Our target is a bacterial PqqD family protein: MSDNESGTPRAKWSRSQRFRLTPAGRDAGNSYRQDIVASRAEAGRKSFDEARGAWAARLALEPTDGLYLGELLEAPRTIQEIVAALDGCGPQRSDVRPAIERLVHVRMMELVEPPPAPPAPRWRW

We start from this nanobody: QVQLQESGGGLVQPGGSLRLSCAASGRISGLNRMSWFRQAPGKEREFVATATSSGNKTFYADSVQGRFTVSRDNAKNTVYLQMNSLKPEDTAVYYCAIKDLEYRFIGYSYWGQGTQVTVSS

Modelled complex:
């Protein structure tokens, strides 16, 4: 098992680390919500599944990503807050962190107040 | 469709307590989530607490854990926020929100108009 990210020194995300939507992520989350509302007007769970799949394909995202984006439309949140918000809605707890990492990587989400930079070594001659 | 009425805000000294209420009228699905958010002037809105449909699962932002308690009365479609050991940093407009999660995560967030909480000596 390798969680090491080669080539990029990254501070580990603390439990208190919050995430927010980028402008692209906010647009994606709003479009997901709009598409779901439209699918309810047409009826049926087949229509919902189709709308979610088309949304995901159009944006090159996973269908479940709409849930994660939707949680952040209202406020920045920590991973634990997202896990709690989606309990019973499909995603398992172990799915959430990898999805958030992917959504940060594709610039749909970003850190709120990036982690502090490590202290630089100091020495004087 | 769903309307939210918040109450219980006010001015309180540090260390004091307040209890907020938010009554929902209208139809909500059996799968829903009631939450509290807050927003101080010049800051982003932040999550405070949430309770699931059963009320048996609750979750809190780290900044309020141990001081605030969320609960709900499903017979009255009402969510409460008991706020103890209040600090000046808790000063904000507090909003309740309901997300309807029926139909595989279809959710509408309905918001109250907010109630002001001011913690100052």
């Amino acid at each position: 098992m390798s969680d090491n990210e080669s080539g990029t020194p990254r501070a580990k995300w603390s439990r208190s680390q919050r995430f927010r939507l980028t402008p692209a992520g906010r647009d994606a989350g709003n479009s997901y919500r709009q598409d779901i509302v439209a699918s309810r007007a047409e009826a049926g769970r087949k229509s919902f599944d189709e709308a979610r799949g088309a949304w995901a394909a159009r944006l090159a995202l996973e269908p479940t990503d709409g849930l994660y984006l939707g949680e952040l439309l209202e406020a920045p949140r920590t991973i634990q807050e997202i896990v709690a918000a989606l309990d019973g809605c499909g995603p398992q707890r172990s799915d959430v962190r990898p999805a958030i990492e992917r959504l940060v990587h594709v610039r749909m989400m970003e850190l709120v107040e990036p982690p502090p930079a490590p202290p630089a070594p100091r020495w004087r001659w | 469709q769903v309307q939210l009425q918040e109450s219980g805000g006010g001015l309180v000294q540090p260390g004091g307590s307040l209890r907020l209420s938010c009554a929902a009228s209208g139809r909500i699905s059996g799968l829903n989530r009631m939450s509290w958010f807050r927003q101080a002037p010049g800051k982003e809105r932040e999550f405070v607490a949430t309770a699931t449909s059963s009320g048996n699962k609750t979750f809190y932002a780290d900044s309020v854990q141990g001081r605030f308690t969320v609960s709900r009365d499903n017979a009255k479609n009402t969510v409460y926020l008991q706020m103890n050991s209040l600090k000046p940093e808790d000063t904000a407009v507090y909003y309740c929100a309901i997300k309807d999660l029926e139909y595989r995560f279809i959710g509408y967030s309905y918001w109250g108009q907010g109630t002001q909480v001011t913690v100052s000596s």

The site is mostly helical. It offers acidic residues (E71, E74, D87), hydrophobic ones (I36, F48, L67) and several arginines, and the nanobody meets it with both loops and framework. Positions are numbered sequentially along each chain, not by an antibody scheme. Every structure and binding effect here is computed, not measured.

Round one changes the binder's CDR3: R to H at position 104 and G to F at position 107. The pair comes out behind in the prediction. H104 rests on the target's F48, and F107 on its Y32, R33 and I36. But the pose shifts, and the binder's R33 loses a backbone hydrogen bond to target A85.

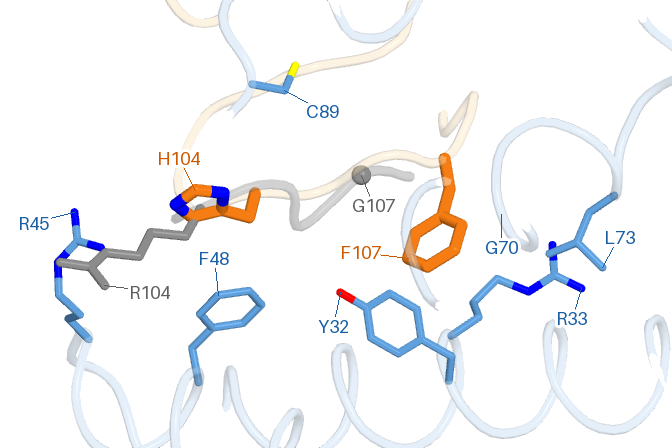
Positions 104 (R to H) and 107 (G to F) near target Y32, R33 and F48, with old side chains gray, new ones orange and the target blue. In every panel, a dashed line is a polar contact in that particular model; the text counts only contacts that most of the models share.

Round two tries R to Y at position 33 and F to Y at position 105. This comes out far behind, with no reliable predicted pose. The binder's R33 had paired with target E71 and bonded to A85, while F105 lay against L67. Either mutation could be responsible.

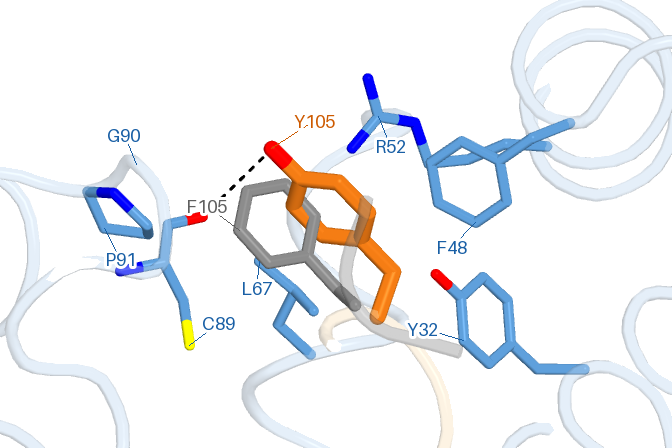
F to Y at position 105, with target F48, L67 and C89.

Next come R to W at position 104 and I to D at position 106. The prediction puts them far behind and cannot place the binder confidently. I106 had nestled against the target's I36, R40 and F48, and a charge probably suits that largely greasy patch poorly.

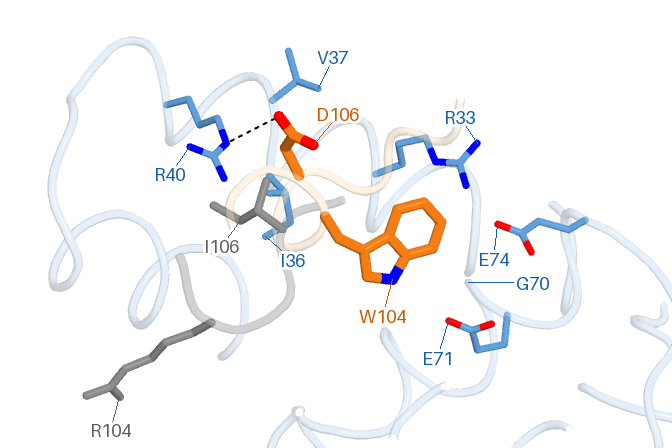
Positions 104 (R to W) and 106 (I to D), with target I36, V37 and R40.

Round four pairs R to L at position 33 with S to D at position 109. It lands far behind, without a trustworthy pose. Leucine cannot form a salt bridge with target E71, and aspartate may repel target E74, which S109 had hydrogen-bonded.

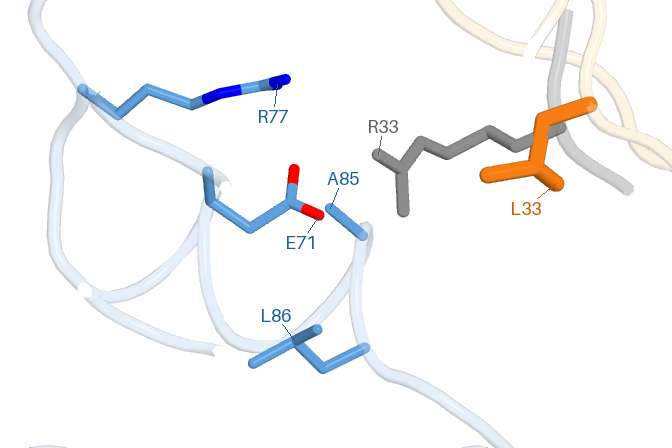
R to L at position 33, with target E71, R77 and A85.

Round five brings T to R at position 52 and Y to L at position 103. The variant comes out ahead in the prediction and becomes the best design so far. Where threonine had no lasting contact, R52 in CDR2 forms a salt bridge with target D87. L103 only grazes target R40, where tyrosine had rested, and framework E46 gains a salt bridge to target R18. The added charge pairs are a plausible explanation, though neither mutation is tested alone.

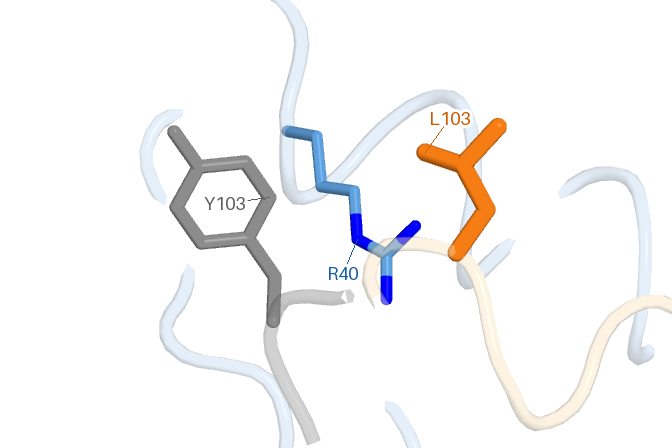
Y to L at position 103 beside target R40, with the earlier binder overlaid on the variant's pose.

On that design, we try F to Q at position 59 and F to Y at position 105. These fall behind in the prediction. F59 had covered the target's Q80, E81 and A84; glutamine keeps A84 and bonds to the E81 backbone. The ring at 105 moves from target L67 to I36 and V37. Lost packing at either place may be the cost.

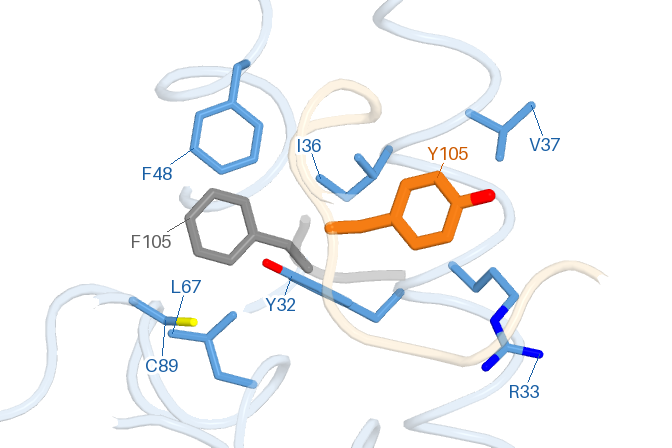
F to Y at position 105, with target I36, V37 and L67.

Round seven combines R to Y at position 33 with K to L at position 99. It comes out far behind, and no dependable pose emerges. Gone are the arginine that bonded to the target backbone at A84, A85 and D87, and the lysine that paired with target E71.

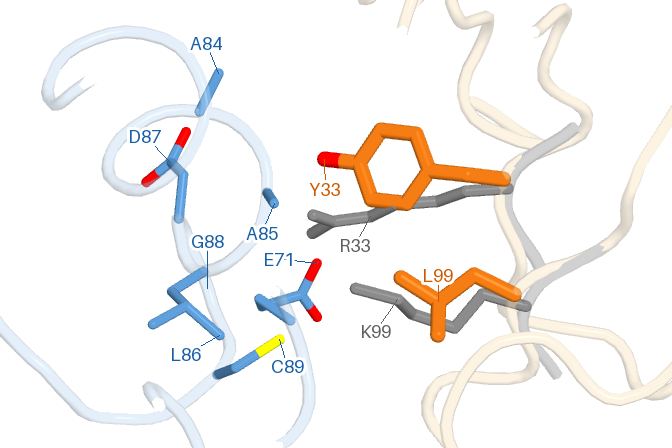
Positions 33 (R to Y) and 99 (K to L) near target E71, A85 and D87, with the variant overlaid on the earlier pose.

Then we have F to N at position 59 and I to D at position 106. The prediction leaves this far behind, its placement uncertain. Small polar groups replace the ring on target Q80, E81 and A84 and the isoleucine on target R33 and I36, probably sacrificing packing in both places.

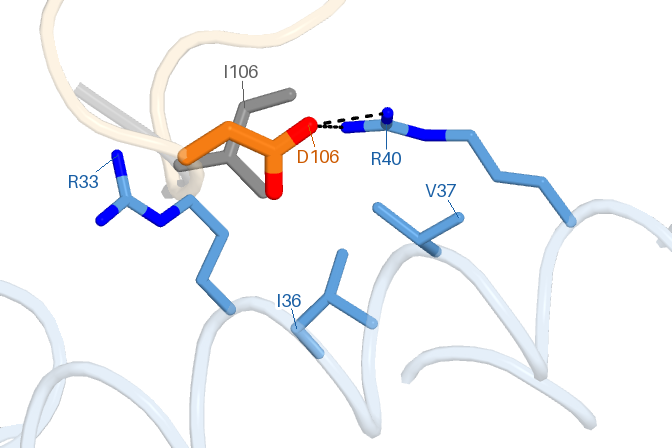
I to D at position 106, with target R33, I36 and R40.

Round nine makes I to L at position 106 and G to F at position 107. Together they come out ahead in the prediction, and we keep both. Position 106 moves from the target's R33 and I36 to its L67 and C89, while F107 settles on its Y32 and R33, filling space that glycine left open. F107 also appears in round one's setback, so its value may depend on its neighbors.

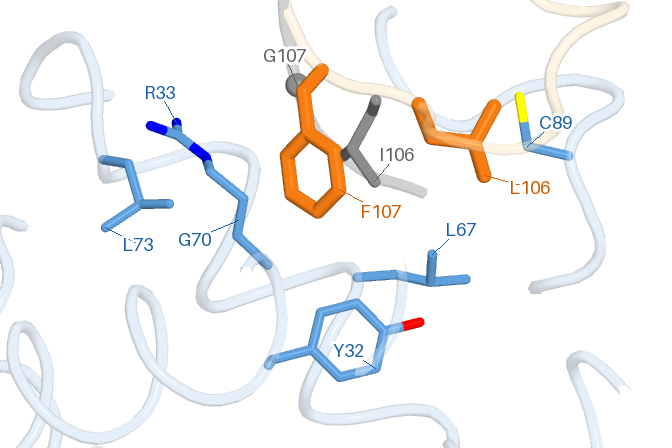
Positions 106 (I to L) and 107 (G to F) near target Y32, R33, L67 and C89, with the earlier binder overlaid on the variant's pose.

Round ten is K to S at position 99. The design drops far behind in the prediction and has no convincing pose. Serine is short and uncharged, so it cannot keep the salt bridge to target E71. With nothing else changed, this is good evidence that the lysine anchors the modelled complex.

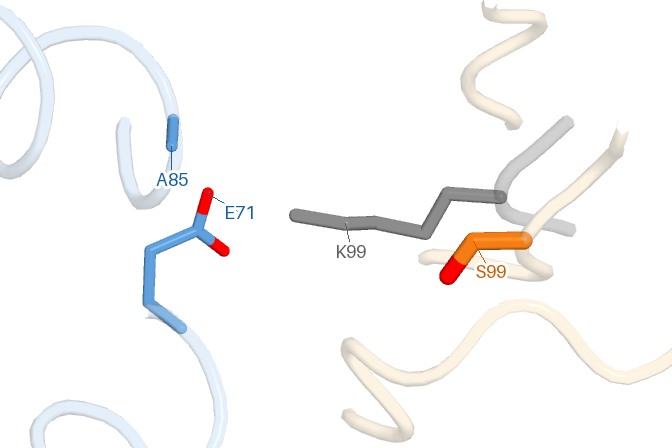
K to S at position 99, with target E71 and A85.

Now take R to L at position 52 and L to N at position 103. Far behind is where the prediction puts them. L52 loses hold of target D87, and N103 only brushes target R40, where leucine had packed. The missing salt bridge is a likely contributor.

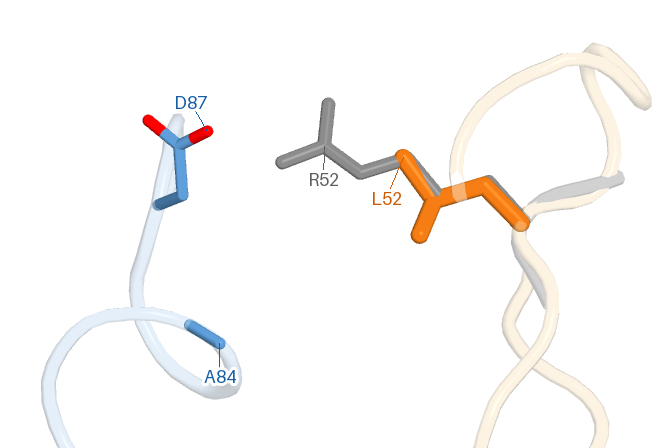
R to L at position 52, with target A84 and D87.

Round twelve, F to V at position 107, comes out behind in the prediction. Valine still reaches the target's Y32 and R33 and adds G70, but framework F47 loses contact with target R77. Presumably the broad ring fills this spot better than a small branched side chain.

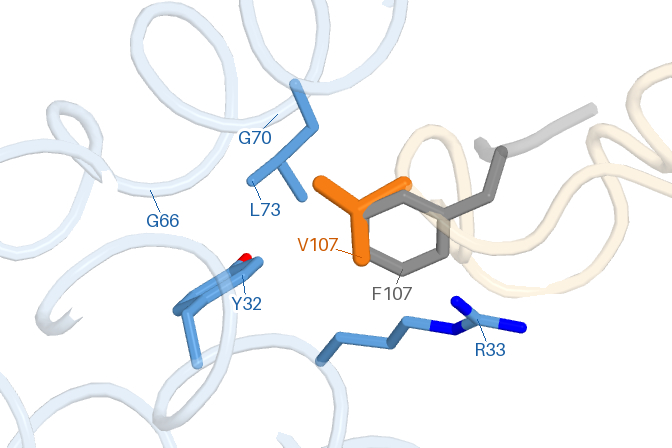
F to V at position 107, with target Y32, R33 and G70.

We turn to R to Y at position 104 and L to Y at position 106. The prediction has them about level with the best design so far, which stays as it is. Y104 gives up arginine's contact with target F48, while Y106 sits on target L67 and C89 as leucine did. Position 106 seems to have room for a ring.

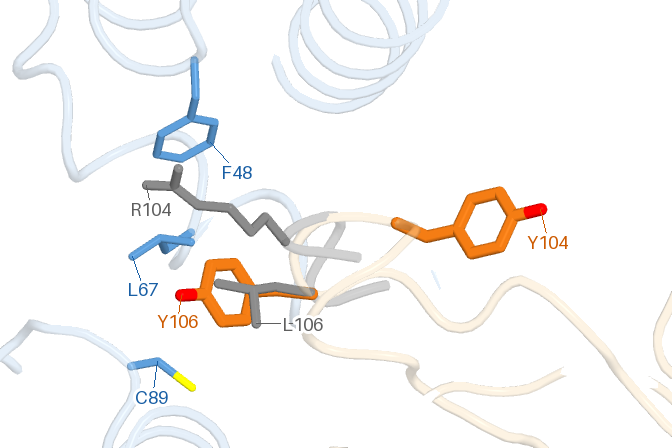
Positions 104 (R to Y) and 106 (L to Y), with target F48, L67 and C89.

Round fourteen is L to S at position 101. It comes out ahead in the prediction and is carried forward. Leucine had hardly reached target C89, and serine makes no stable contact. The binder's R45 gains a backbone hydrogen bond to target E74, while its R33 and F105 lose some contacts. These shifts do not clearly explain the gain; perhaps a little-used hydrophobic side chain is better made polar.

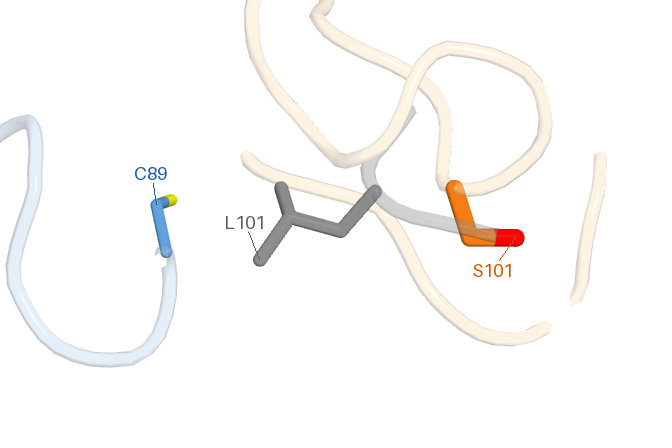
L to S at position 101, with target C89.

Round fifteen joins R to N at position 52 with R to W at position 104. This one comes out behind in the prediction. W104 adds target I36 to the F48 contact, and the binder's E102 pairs with target R40. However, N52 lets go of target D87, and the binder's E46 parts from target R18. Those losses appear to outweigh the gains.

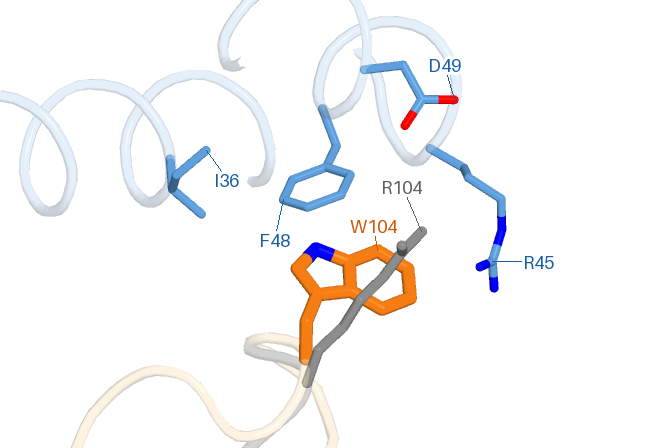
R to W at position 104, with target I36 and F48.

The best design overall is therefore round fourteen's, carrying R52, S101, L103, L106 and F107. It comes out far ahead of the start in the prediction, with a confidently modelled interface: QVQLQESGGGLVQPGGSLRLSCAASGRISGLNRMSWFRQAPGKEREFVATARSSGNKTFYADSVQGRFTVSRDNAKNTVYLQMNSLKPEDTAVYYCAIKDSELRFLFYSYWGQGTQVTVSS

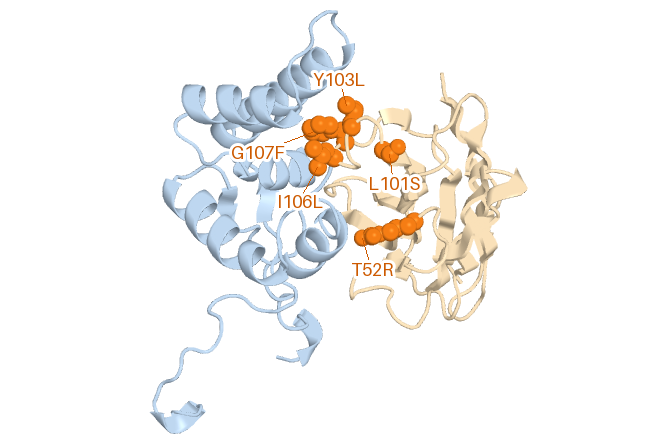
The final complex, with the target pale blue, the binder pale orange and the changed side chains as orange spheres.

So what does this target want? The predictions favor positive side chains facing its acidic residues: lysine at binder position 99 for E71, and arginine at 52, alongside K57, for D87. They favor keeping the binder's R33 against the target backbone at A85 and D87, although it is never mutated alone. In the framework, E44, E46 and D62 pair with the target's R20, R18 and R15, and R45 with its E74, though none of these is varied.

For packing, the predictions favor phenylalanine at 107 on the target's Y32, R33 and I36, leucine or possibly tyrosine at 106 near its L67, and phenylalanine at 59 across its Q80, E81 and A84. At 101, serine is preferred to leucine. What they suggest avoiding is removing the positive charge at 33, 52 or 99, or shrinking 107. On the evidence of paired mutations only, they also disfavor aspartate at 106 or 109, an amide at 59 and tyrosine at 105.